The target is a PfkB family carbohydrate kinase from an unclassified Paraclostridium, and the sequence used here may be a single domain of it. The site is a largely hydrophobic surface made of an exposed strand edge and the helices on either side. A 65-residue minibinder pairs its first strand with that edge, rests its sheet against the helices on one side and lays its own helix against those on the other.

Target sequence: MVSNFIDNNKSSLVVVDPVMGDDGDLYPIFDNEMCNKIKSLVQKSDIVTPNLTEALILIGENLNNTNLNESNLVNIAKQVSNLGPSKVVITGIKIKDYIYNLSFDKNLDEAYFTSSPFNNISYSGTGDIFTSILTGMILNGHSLKNSVIKANNFISNVISYTSKFDTDRNDGVMFEMFLNELTN

Starting binder sequence: REVIIIGPSRDGRIVALVISDDGVSVFTDDGDDDFDDLDDEFLQSALLVAAVGFPELLRFFRRRR

All structures and binding outcomes here come from calculation, not measurement. Each round makes one or more substitutions in the baseline, the best binder design so far.

Round 1. What does I5Y/R10V/L48F/F54V do to the starting design?

Prediction: Binding is computed to be much weaker. On the binder's first strand, Y5 trades target T135 for V15 and T131. In its helix, F48 keeps the leucine's partners and adds target I133, F154, L179 and L182. In its loops, position 10 only grazes target I29 either way, while V54 loses most of the contact with target L139. The extra packing does not rescue the combination, and this round cannot single out a cause.

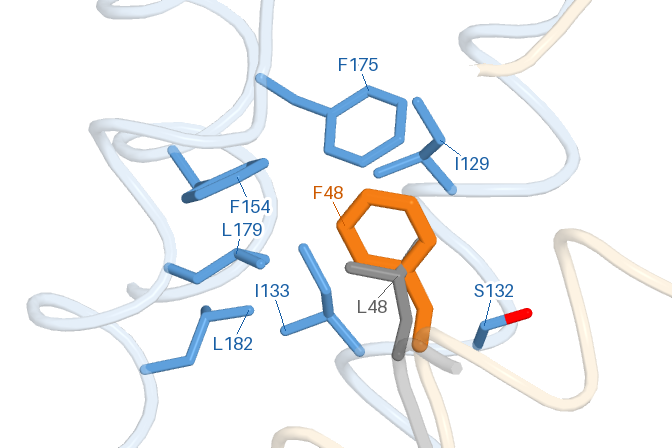
L48F among target I129, S132, I133, F154, F175, L179 and L182, with the old side chain gray, the new one orange and target residues blue. Throughout, dashed lines are the polar contacts of just the one model drawn; a bond that most other predictions lack is treated as absent in the text.

Round 2. How does E2Q, at the start of the first strand, fare?

Prediction: It performs about the same in silico. Glutamine keeps the hydrogen bond to target S12 and the backbone pairing with L13, and adds a hydrogen bond to target N9. That bond may be worth little in competition with water. The baseline keeps E2.

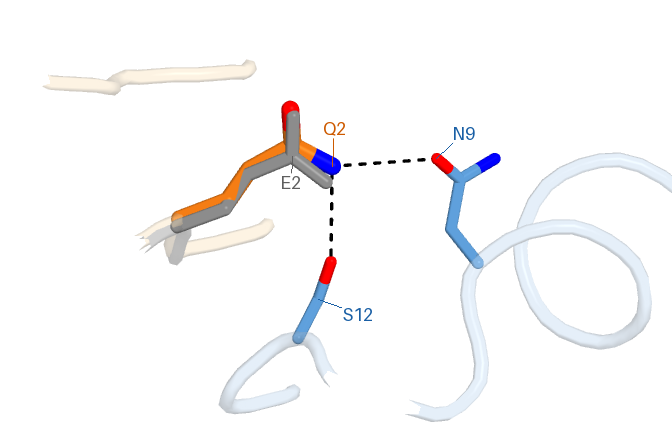
E2Q beside target N9 and S12.

Round 3. What about I4M, farther along that strand?

Prediction: The calculation shows no clear preference. Binder I4 lies against target F5 and S12. The longer methionine also reaches target I6 and N9, and binder D29 picks up target M1. The cost of ordering a flexible side chain may offset the added packing, and I4 stays.

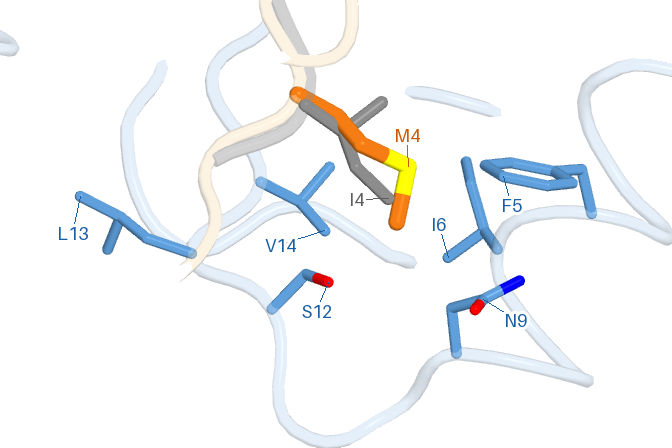
I4M with target F5, I6, N9, S12, L13 and V14.

Round 4. Does I6L, an exchange of isomers, matter?

Prediction: Modelled binding is weaker. This strand position still pairs with the backbone of target V15 and D17 and touches target I6 and V16, but it loses target V2. Moving the branch away from the backbone may spoil the fit, and leucine is also less inclined than isoleucine to form a strand.

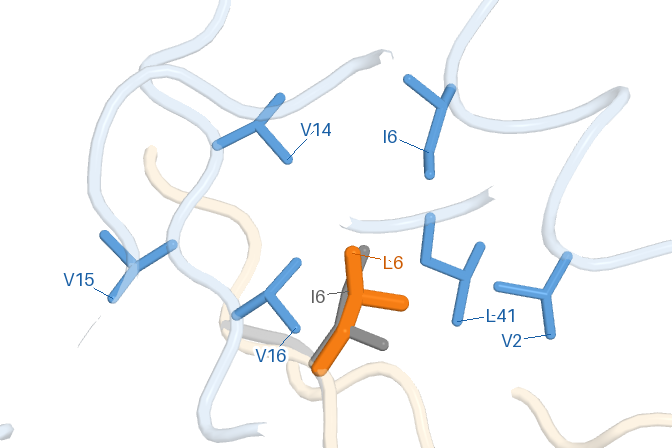
I6L near target V2, I6, V14, V15, V16 and L41.

Round 5. What follows from F27H in the third strand?

Prediction: Computed binding is essentially unchanged, so F27 remains. Histidine sits against target F5 as phenylalanine does, suggesting that this contact tolerates a smaller, more polar ring.

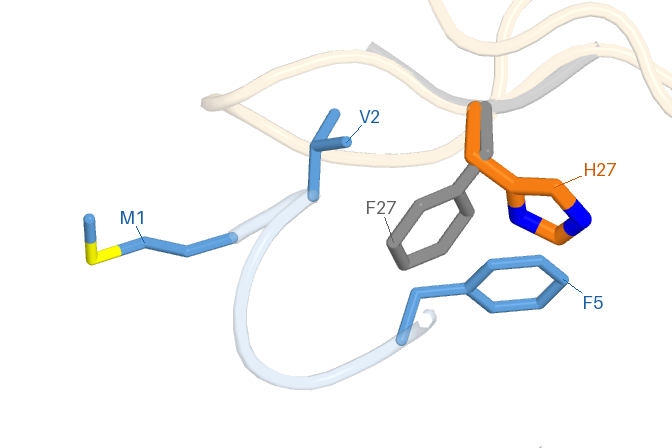
F27H next to target M1, V2 and F5.

Round 6. How does the design respond to V3R/L47V?

Prediction: It is strongly disfavored by the calculation, which finds no reliable placement for the binder. In the baseline, strand residue V3 nestles among target L13, T135 and L139, and helix residue L47 meets target F175 and L179. A long, charged arginine plausibly suits the first patch poorly, and valine may fall short of the second, but their effects cannot be separated.

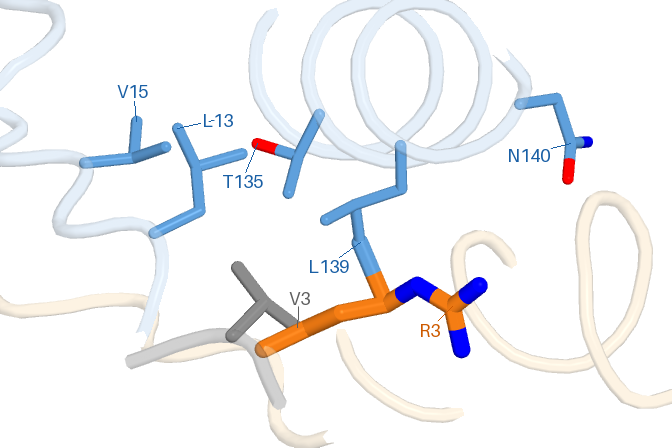
V3R with target L13, V15, T135, L139 and N140.

Round 7. What happens with F27L?

Prediction: There is neither a clear computed gain nor a loss, and the baseline stands. Leucine retains the contact with target F5 and adds target V2. Together with the histidine result, this suggests that binder position 27 is permissive and needs no aromatic ring.

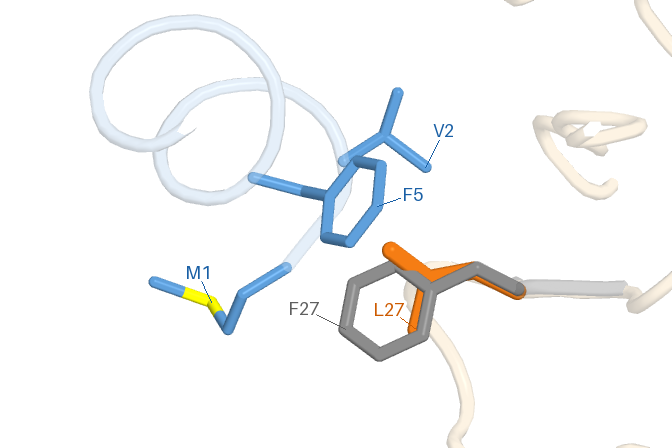
F27L beside target M1, V2 and F5.

Round 8. What does F54V do by itself?

Prediction: It brings a large predicted loss. Binder F54, in the loop after the helix, leans on target L139, which valine scarcely reaches. The hydrogen bond from binder R1 to target N140 also disappears. Side-chain reach seems important here, and this substitution alone could account for the outcome of round 1.

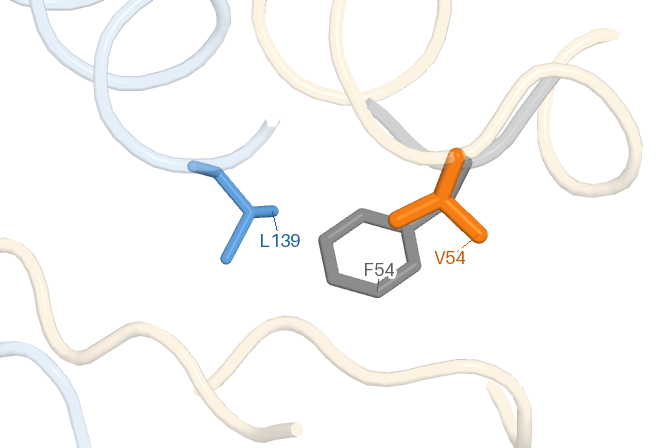
F54V next to target L139.

Round 9. How does E41D/F54I compare with the baseline?

Prediction: It underperforms in silico. Binder helix residue E41 lies against the like-charged target D128, whereas the shorter aspartate makes no lasting contact. Binder I54 still meets target L139, and binder I14 gains target K37. Keeping the L139 contact may explain why the loss is milder than with valine, though either substitution could be responsible for the decline.

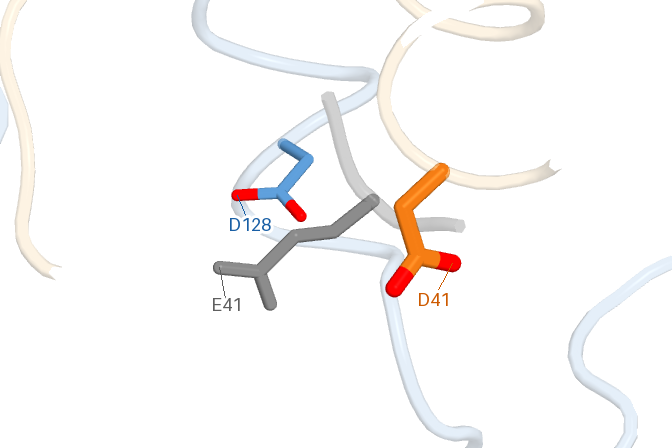
E41D near target D128.

Round 10. What is the effect of G53A at the end of the helix?

Prediction: Modelled binding is stronger, and G53A enters the baseline. Glycine only brushes target N140, while alanine settles against target G136 and L139. Its methyl group probably fills space left open by the target's glycine, and alanine's greater helix propensity may also help.

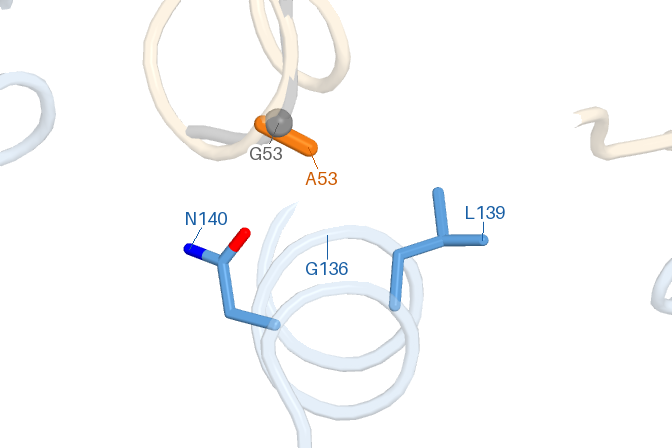
G53A with target G136, L139 and N140.

Round 11. Does Q44M, in the helix, make a difference?

Prediction: It comes out about level in the calculation and is not kept. Glutamine and methionine both lie against target I129 and F175, so the more hydrophobic side chain finds no new partner.

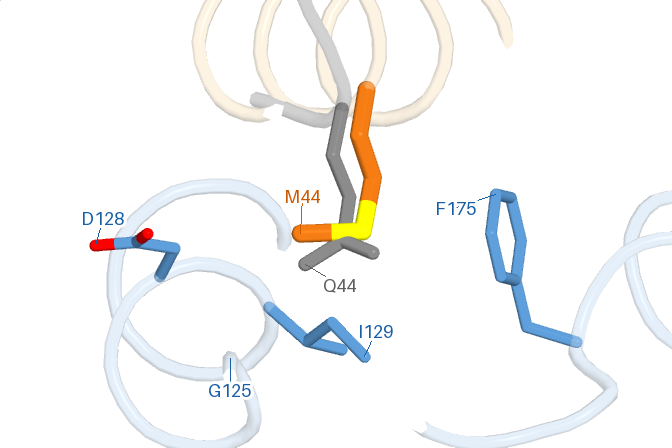
Q44M near target G125, D128, I129 and F175.

Round 12. What comes of I4V/I6F/D29Q/A53D?

Prediction: It underperforms badly in silico, and the complex cannot be modelled with confidence. In the baseline, binder I4 and I6 support the strand pairing, and binder A53 fits against target G136 and L139. Binder loop residue D29 hydrogen-bonds to the backbone of target V2 and forms a salt bridge with K37. Valine could reduce packing, phenylalanine could crowd the strand, glutamine removes a charge, and aspartate brings one to a nonpolar spot. Any of these might contribute.

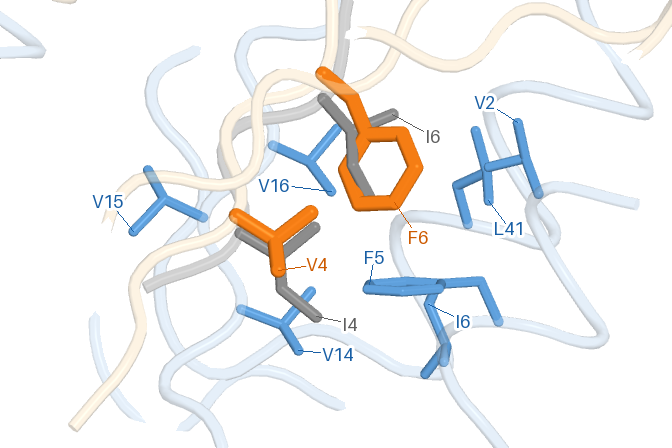
I6F and I4V among target V2, F5, I6, V14, V15, V16 and L41.

Round 13. Where does I6L/D29S leave the design?

Prediction: The pair is disfavored by the calculation. Binder L6 again loses target V2, as does binder A16. Serine gives up the aspartate's hydrogen bond and salt bridge and only skims target M1 and V2. Since I6L alone gives a predicted loss in round 4, the cost of D29S is uncertain.

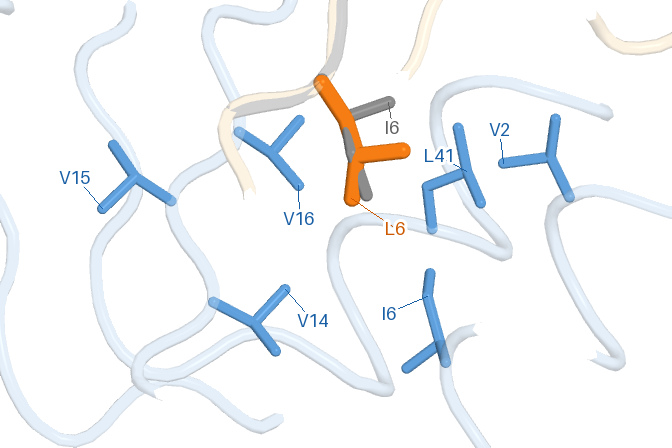
I6L with target V2, I6, V14, V15, V16 and L41.

Round 14. What does E2Q/Q44R change?

Prediction: It outperforms the baseline in silico, and both substitutions are carried forward. Binder Q2 again adds a hydrogen bond to target N9. Binder R44 preserves the packing against target I129 and F175 while forming a salt bridge with D128. Because E2Q alone and Q44M each make little difference, the new charge pair is the likelier explanation, although Q44R is not tested alone.

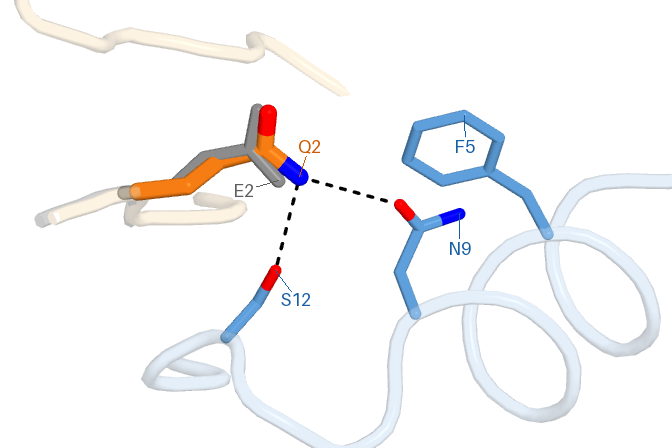
E2Q beside target F5, N9 and S12.

Round 15. How does I6V/G7R/E41S/S45M fare?

Prediction: The result is a predicted gain, and the set joins the baseline. On the binder's strand, V6 keeps the backbone pairing and, unlike leucine, the contact with target V2. It gives up target I6, which binder I4 now touches. Where glycine hardly meets target D17, R7 forms a salt bridge with it and also lies against target V19.

In the binder's helix, S41 still touches target D128 but without a repelling charge, and M45 exchanges a hydrogen bond to target S132 for packing against D128 and T131. Elsewhere, binder P8 gains target I38 and binder I14 loses target L41. Better charge matching is a plausible reason for the gain, but no single substitution can take the credit.

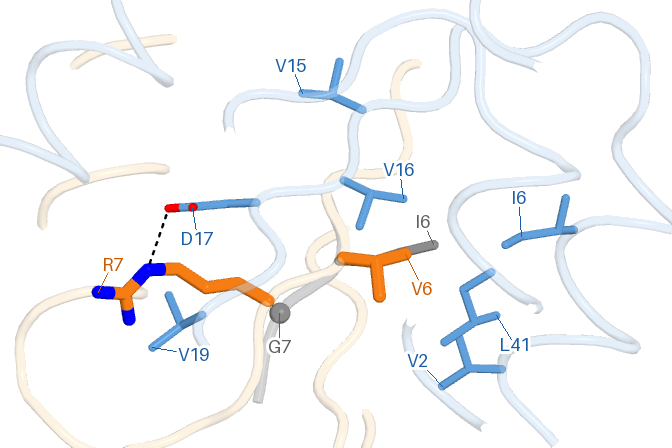
I6V and G7R with target V2, I6, V15, V16, D17, V19 and L41.

The best design overall carries E2Q/I6V/G7R/E41S/Q44R/M45 in place of the starting residues, the last of these arising from S45M, together with G53A. Its predicted binding is much stronger than that of the starting design, and its interface is modelled with confidence.

Final binder sequence: RQVIIVRPSRDGRIVALVISDDGVSVFTDDGDDDFDDLDDSFLRMALLVAAVAFPELLRFFRRRR

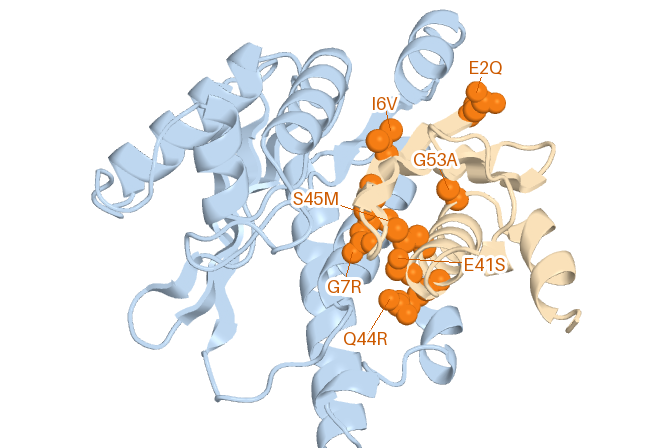
The whole final complex, with the target pale blue, the binder pale orange and side chains that differ from the start as orange spheres.

What does this target want from a binder?

The predictions favor a strand whose positions 2, 4 and 6 pair with the backbone of target L13, V15 and D17. Binder positions 3 to 6 carry nonpolar side chains, with isoleucine or valine at 6. In the binder's helix, hydrophobic L47, L48 and V52 cover the surface around target I129, G136, F175 and L182, followed by a small alanine at 53 and a large phenylalanine at 54 against target L139. The favored designs also meet target D17 and D128 with arginines at binder positions 7 and 44 and a neutral residue at 41, though these arrive only in combinations. Binder position 27 accepts several kinds of side chain.

The calculation most clearly disfavors valine at binder position 54 and, less severely, leucine at 6. Charged residues at binder positions 3 and 53 also look worth avoiding, although that inference rests on rounds with more than one substitution.